Engineer: The target is a SiaC family regulatory phosphoprotein domain-containing protein from Eubacteriales.

Target sequence: MDIQFRYEKSERYSDDRIEVYANKANIGTLSTMAVAPDQLCWSPDTMTYNVKFQFRNEETFMAVVEELKRYKNEHGYKYLTIWTYNEGYASKLDRDMLERAGFKNLPDEHPACMFLE

Starting minibinder: MTILEKEKAVIESKDLKKFDEVIEEFKKELDKEEDKKEIALLAVSTIHLYLVRAMTEIEQGGGDEDVRQEAFGKAKELIKKIYKEKGEFIPPQ

In silico complex, binder last:
Amino acid sequence: MDIQFRYEKSERYSDDRIEVYANKANIGTLSTMAVAPDQLCWSPDTMTYNVKFQFRNEETFMAVVEELKRYKNEHGYKYLTIWTYNEGYASKLDRDMLERAGFKNLPDEHPACMFLE
Amino acid sequence: MTILEKEKAVIESKDLKKFDEVIEEFKKELDKEEDKKEIALLAVSTIHLYLVRAMTEIEQGGGDEDVRQEAFGKAKELIKKIYKEKGEFIPPQ
């Protein structure tokens, strides 16, 4: 299954939207924002990873992570940071998947923010 | 209470006023803090509270996209302020 992305620059909002497709079907959206000249930010648990239930799986999540890494590098951001509710709120991310993708916690013990250089 | 314990208690309370109180407390502590690890912890905790407050308010029927955008804007402003005044807090090495 091929996961495809369409970037939509916001005219009004602080974040940019990315539409996620499986073939020609829109399966959801996510948001990113450049919070500093060298930092791209994504928050998957705060309505900025709104993917249809049948696509909330490892394959889709990893495709998103890999696309954000590609985009980060293409646009010269030094850091990609991901903000989650792992320990505090209802939504969860598989922390192991992010660690396997090279992310580290920020700070060492805070469960909600991971980063990739 | 530690920073993480205060954060967890506020999130579990679902009380928007308590979110605001603890966020302001953390911002005041952040202004005075010079240790890079503590700056990173306070910054991450404050930003996390902005995001969770937005979700909590939306769940309680208080808004939608405008609530999210306010939280994103505040998080962006805080990160810019930290970079300007304290230097880069990522990575916390």
């Amino acid at each position: 299954m091929d996961i495809q992305f369409r970037y939509e620059k916001s005219e009004r909002y602080s974040d940019d939207r990315i539409e996620v497709y499986a073939n020609k079907a829109n399966i959801g959206t996510l948001s990113t924002m450049a919070v500093a000249p060298d930092q791209l930010c994504w928050s998957p648990d705060t309505m900025t990873y709104n993917v249809k239930f049948q696509f909330r799986n490892e394959e889709t999540f990893m495709a998103v992570v890999e696309e954000l890494k590609r985009y980060k590098n293409e646009h010269g951001y030094k850091y990609l940071t991901i903000w989650t509710y792992n320990e505090g709120y209802a939504s969860k991310l598989d922390r192991d998947m992010l660690e396997r993708a090279g992310f580290k916690n920020l700070p060492d013990e805070h469960p909600a923010c991971m980063f990739l250089e | 209470m530690t920073i993480l314990e205060k954060e967890k208690a506020v999130i579990e309370s679902k009380d928007l006023k308590k979110f605001d109180e603890v966020i302001e407390e953390f911002k005041k502590e952040l202004d005075k803090e010079e240790d890079k690890k503590e700056i990173a912890l306070l910054a991450v905790s404050t930003i996390h509270l902005y995001l969770v407050r937005a979700m909590t308010e939306i769940e309680q029927g208080g808004g939608d996209e405008d609530v999210r955008q306010e939280a994103f804007g505040k998080a962006k402003e805080l990160i810019k302020k930290i970079y300007k005044e304290k230097g880069e807090f990522i990575p916390p090495q």

Analyst: Every structure and binding effect here is computed, not measured.

Engineer: The first step is A40L/M55Q/R68H/K80E. Binder A40 and K80 have no stable contacts, M55 rests against target T46 and M47, and R68 touches M47 and forms a salt bridge with D15. What happens?

Analyst: Predicted affinity is higher, making this the running best. L40 reaches target L106 and P107, Q55 grazes D45 and T46, H68 lies against T46 and M47, and E80 stays free. Leucine's added hydrophobic contact may outweigh the lost salt bridge, but no mutation is isolated.

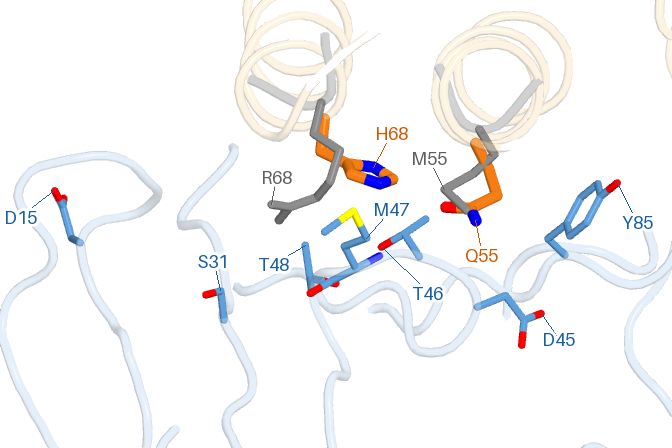
Binder R68H and M55Q near target D15, D45, T46 and M47, with old side chains gray, new ones orange and target residues blue. In every panel, a dashed line is a polar contact in that particular model; only those that persist from model to model count as bonds in the text.

Engineer: What about Q55N/E65A? Binder Q55 only brushes target D45 and T46, as E65 does Y13.

Analyst: Predicted binding is essentially unchanged, so the running best stays. N55 touches target T46 and hydrogen-bonds to the D45 backbone, while A65 loses contact. These small changes may cancel or simply matter little.

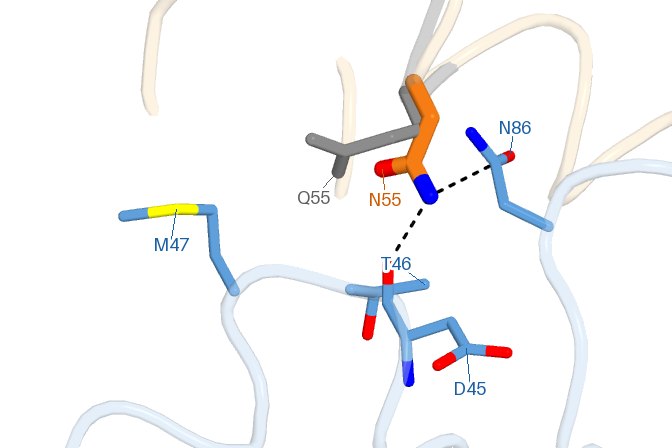
Binder Q55N with target D45, T46, M47 and N86.

Engineer: Next is L4Y/S45V/E65M/I90L. Binder L4 touches target E109 and H110, S45 hydrogen-bonds to H110, E65 skims Y13, and I90 meets Y79, L106 and F115.

Analyst: The predicted effect is negative, and the set is dropped. The complex is too uncertain to read contacts from. Valine cannot supply serine's hydrogen bond, but any of these mutations could be responsible.

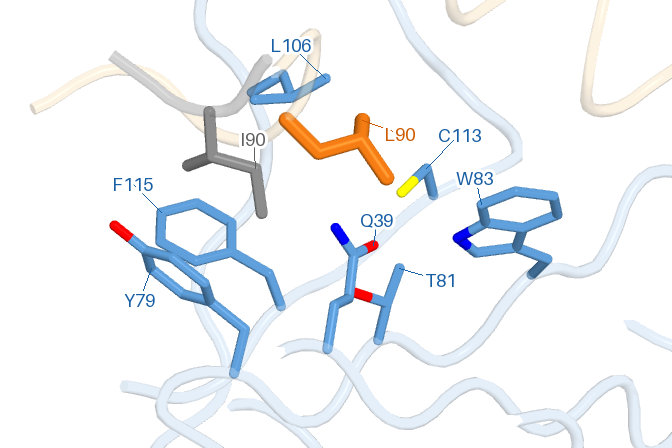
Binder I90L with target Y79, L106 and F115.

Engineer: And L41H/V44F/E65Y/I79N? Binder L41 and V44 touch target P107 and H110, with V44 also against W83. E65 grazes Y13, and I79 covers V35.

Analyst: This is expected to reduce affinity and is discarded. Again, no reliable binding position emerges. Phenylalanine may crowd the site around target W83, or histidine and asparagine may be poor substitutes for hydrophobic side chains.

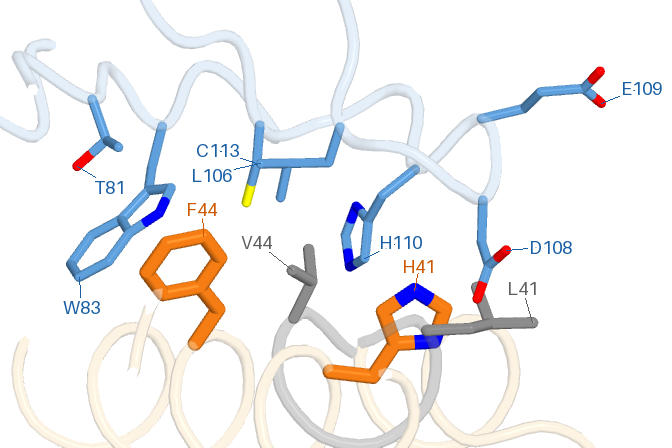
Binder V44F and L41H near target W83, L106 and H110.

Engineer: How about H48Y/Y83H? Binder H48 touches target H110 and A112 and hydrogen-bonds to the T84 backbone. Binder Y83 touches A36 and hydrogen-bonds to D38.

Analyst: Predicted binding holds about level, and neither is kept. Y48 lies against target Y85, H110 and A112, while H83 just brushes A36. The larger ring at 48 might offset the lost hydrogen bonds.

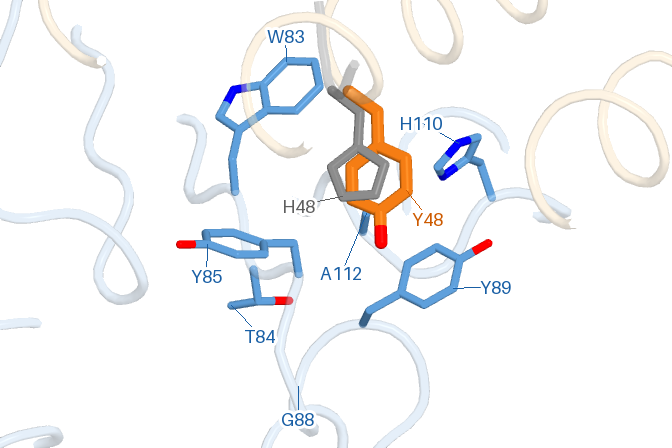
Binder H48Y with target T84, Y85, H110 and A112.

Engineer: Now Y83R, replacing the binder tyrosine that contacts target A36 and D38.

Analyst: Predicted affinity is much higher, and this becomes the running best. R83 forms a salt bridge with target D38. A positive charge probably suits that carboxylate better than a neutral hydroxyl does. Elsewhere, binder V44 gains contact with target C113, and H48 with W83.

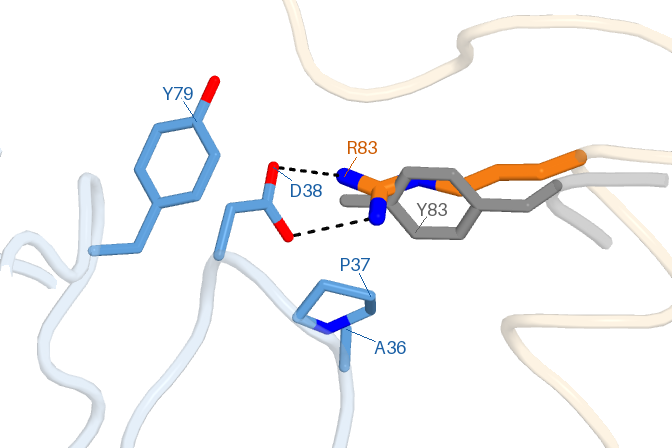
Binder Y83R with target A36, P37, D38 and Y79.

Engineer: What does E7Q/K76F do? Binder E7 touches and hydrogen-bonds to target H110, and K76 lies against V35.

Analyst: Predicted binding is greatly reduced, so both are left behind. The binder shifts: Q7 grazes target Y85 and N86, F76 meets S14 and M33, and binder L4 leaves E109 and H110. Losing the anchor at H110 could explain it, though the bulky phenylalanine may contribute.

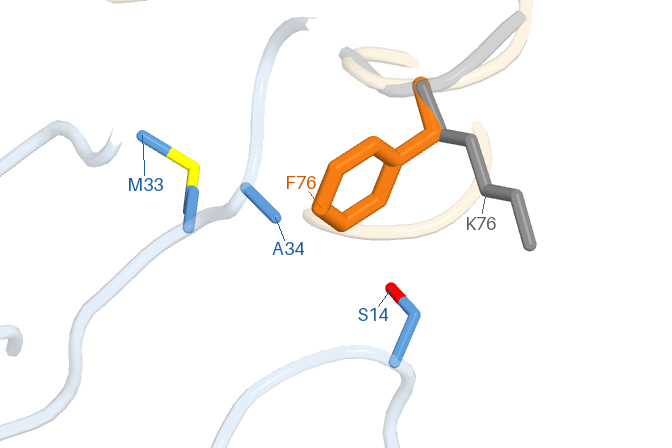
Binder K76F with target S14, M33 and A34, the old binder overlaid on the new pose.

Engineer: Then comes Q55E/H68R. Binder Q55 now touches target T46 and Y85, and H68 touches T46 and T48.

Analyst: The predicted effect is strongly negative, and the running best stands. There is no trustworthy model of this complex. Glutamate would put a negative charge near target D45, so repulsion is one possibility.

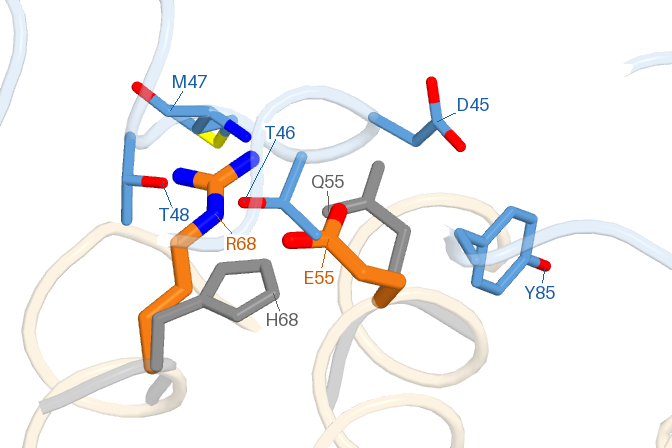
Binder Q55E and H68R near target D45, T46 and T48, the variant overlaid on the earlier design's pose.

Engineer: What about D64E? Binder D64 makes only glancing contact with target M47.

Analyst: Predicted affinity is far lower, so aspartate stays. E64 has the same charge and a slightly longer side chain, and makes no lasting target contact. The contacts don't explain so large a drop.

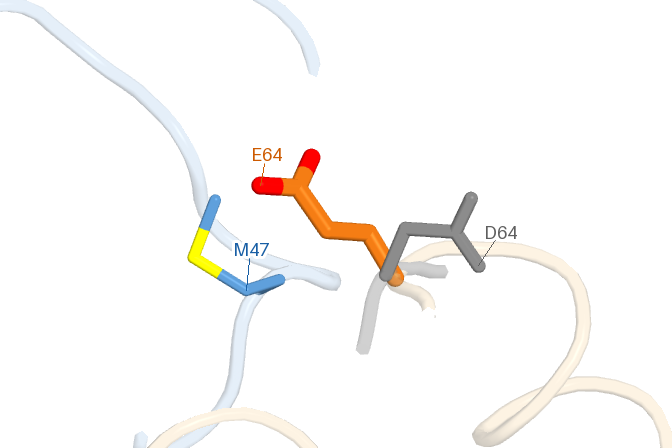
Binder D64E beside target M47.

Engineer: And S45N/I90F? Binder S45 now only skims target H110, while I90 sits against Y79 and F115.

Analyst: The pair is expected to reduce affinity and is not kept. N45 hydrogen-bonds to target H110 and F90 adds contact with T81, but binder E7 loses its hydrogen bond to H110. That may be a poor trade: extra contacts need not help if they disturb existing ones.

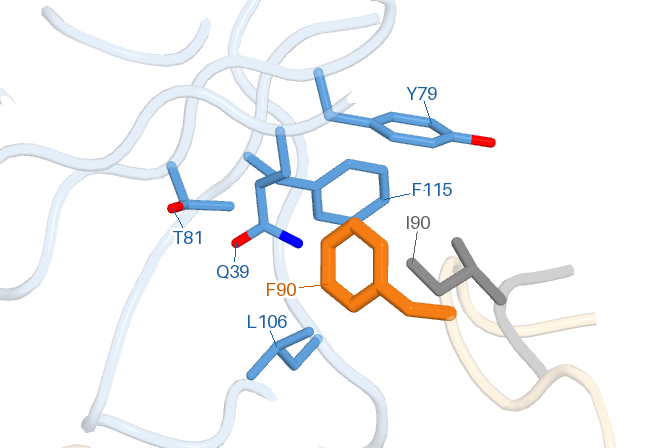
Binder I90F with target Y79, T81 and F115.

Engineer: Next, H68R/A75I. Binder H68 lies against target T46 and T48, and A75 scarcely reaches V35.

Analyst: Predicted binding is improved, giving a new running best. R68 hydrogen-bonds to the target's T46 backbone, I75 settles against V35, and binder L51 gains contacts with S43 and T46. Isoleucine plausibly fills space that alanine leaves empty, though the credit cannot be divided. Arginine is evidently acceptable at 68 here, which makes Q55E the likelier culprit earlier.

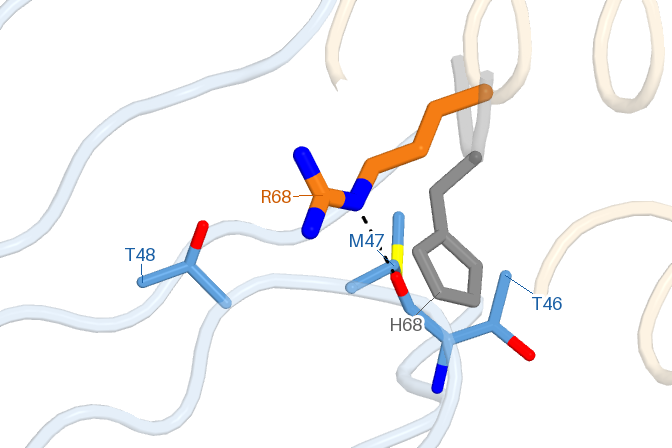
Binder H68R with target T46, M47 and T48.

Engineer: How does K14Y/V44T/F72V/K76Y fare? Binder K14 has no regular partner. V44 touches target W83, P107, H110 and C113, and F72 touches M33 and M47. K76 hydrogen-bonds to S14 and lies along M33 and V35.

Analyst: Predicted affinity falls sharply, and the set is dropped. Y14 stays free, T44 trades target C113 for L106, V72 keeps only M33, and Y76 moves to V35, A36 and P37, giving up the S14 bond. A polar group at 44, lost bulk at 72 or that missing bond could each be costly.

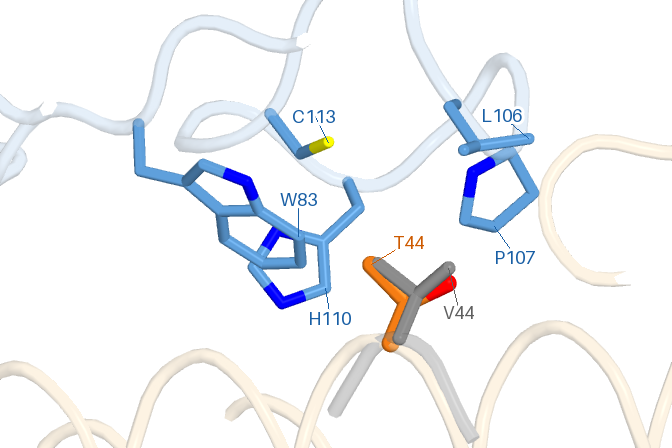
Binder V44T with target W83, L106, P107, H110 and C113.

Engineer: What about E88L? This binder loop glutamate only brushes target Y79.

Analyst: It is expected to reduce affinity greatly, so E88 remains. L88 finds no target partner, and binder L51 loses its hold on target T46. An exposed hydrophobic residue might unsettle the loop, but the local contacts offer little explanation.

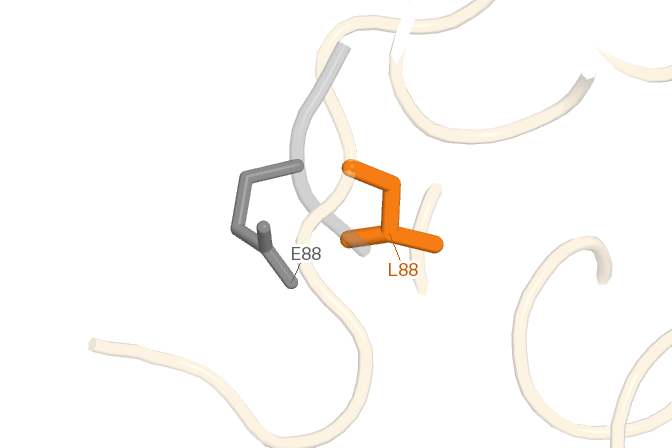
Binder E88L, the old binder overlaid on the new pose, with no target residue close enough to draw.

Engineer: And R83E? Binder R83 has the salt bridge to target D38.

Analyst: Predicted affinity is much lower, and arginine is retained. E83 merely grazes target A36, the salt bridge is gone, and binder I75 leaves V35. Together with Y83R, this suggests that D38 favors a positive partner and repels a negative one.

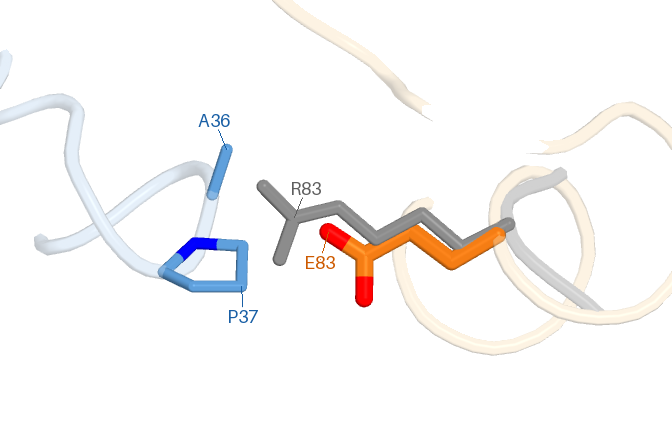
Binder R83E with target A36 and P37, the old binder overlaid on the new pose.

Engineer: Now Y50W/I82V. Neither binder residue is in regular contact with the target.

Analyst: The predicted effect is strongly negative, so neither carries forward. The new residues also stay off the target, yet the binder docks differently. Altered packing between its own helices is a possible cause that the interface contacts cannot confirm.

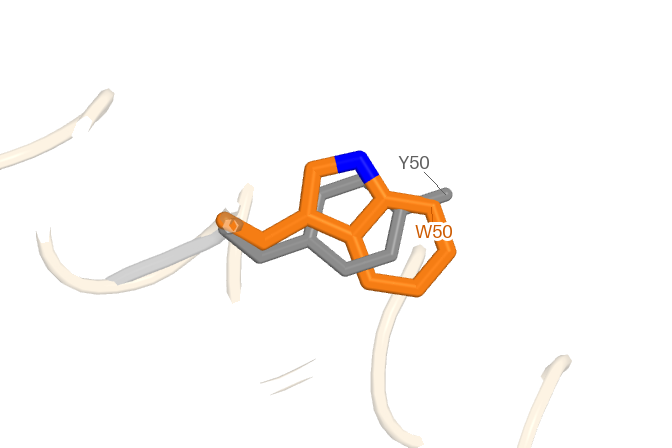
Binder Y50W, the old binder overlaid on the new pose, with no target residue within drawing range.

Engineer: What happens with E7D? Binder E7 rests against target H110 and hydrogen-bonds to it.

Analyst: Predicted binding is greatly reduced, and E7 stays. D7 hardly reaches target H110, and binder L41 and L51 also lose contacts. Aspartate keeps the charge but is shorter, so reach appears to matter. Since glutamine, in E7Q/K76F, also lost the bond, charge may matter too.

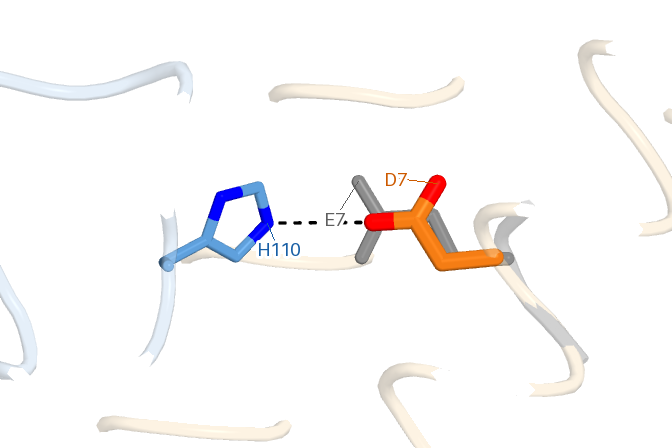
Binder E7D beside target H110.

Engineer: Which design is best overall?

Analyst: The one from the H68R/A75I step. It carries A40L/M55Q/A75I/K80E/Y83R, with position 68 back to the original arginine. Its predicted binding is much better than the starting design's, and its modelled interface is confident.

Final sequence: MTILEKEKAVIESKDLKKFDEVIEEFKKELDKEEDKKEILLLAVSTIHLYLVRAQTEIEQGGGDEDVRQEAFGKIKELIEKIRKEKGEFIPPQ

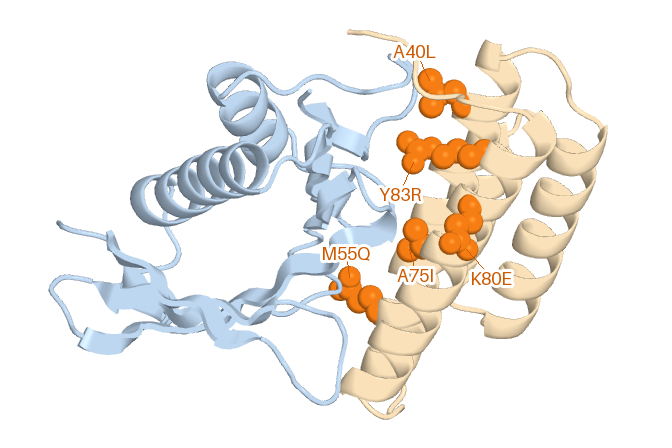
The final complex, target pale blue and binder pale orange, with side chains that differ from the start as orange spheres.

Engineer: So what does this target want from a binder?

Analyst: The predictions most clearly favor arginine at binder position 83, facing target D38, and glutamate at 7, long enough to reach H110.

They also favor hydrophobic coverage, though that evidence comes from combined mutations. Binder L40, L41 and V44 cover the patch formed by target W83, L106 and P107. F72, I75 and I79 cover M33 and V35, and I90 meets Y79 and F115. Around these, binder H48 holds a ring against target Y85 and H110, while R68 and K76 offer long hydrogen-bond donors to the T46 backbone and S14.

The predictions argue against an acid at binder 83 and probably at 55, a shorter side chain at 7, and possibly bulk or polarity at 44. Binder D64, E88 and the Y50/I82 pair are best left alone, since changing them sharply lowers predicted affinity despite little or no target contact.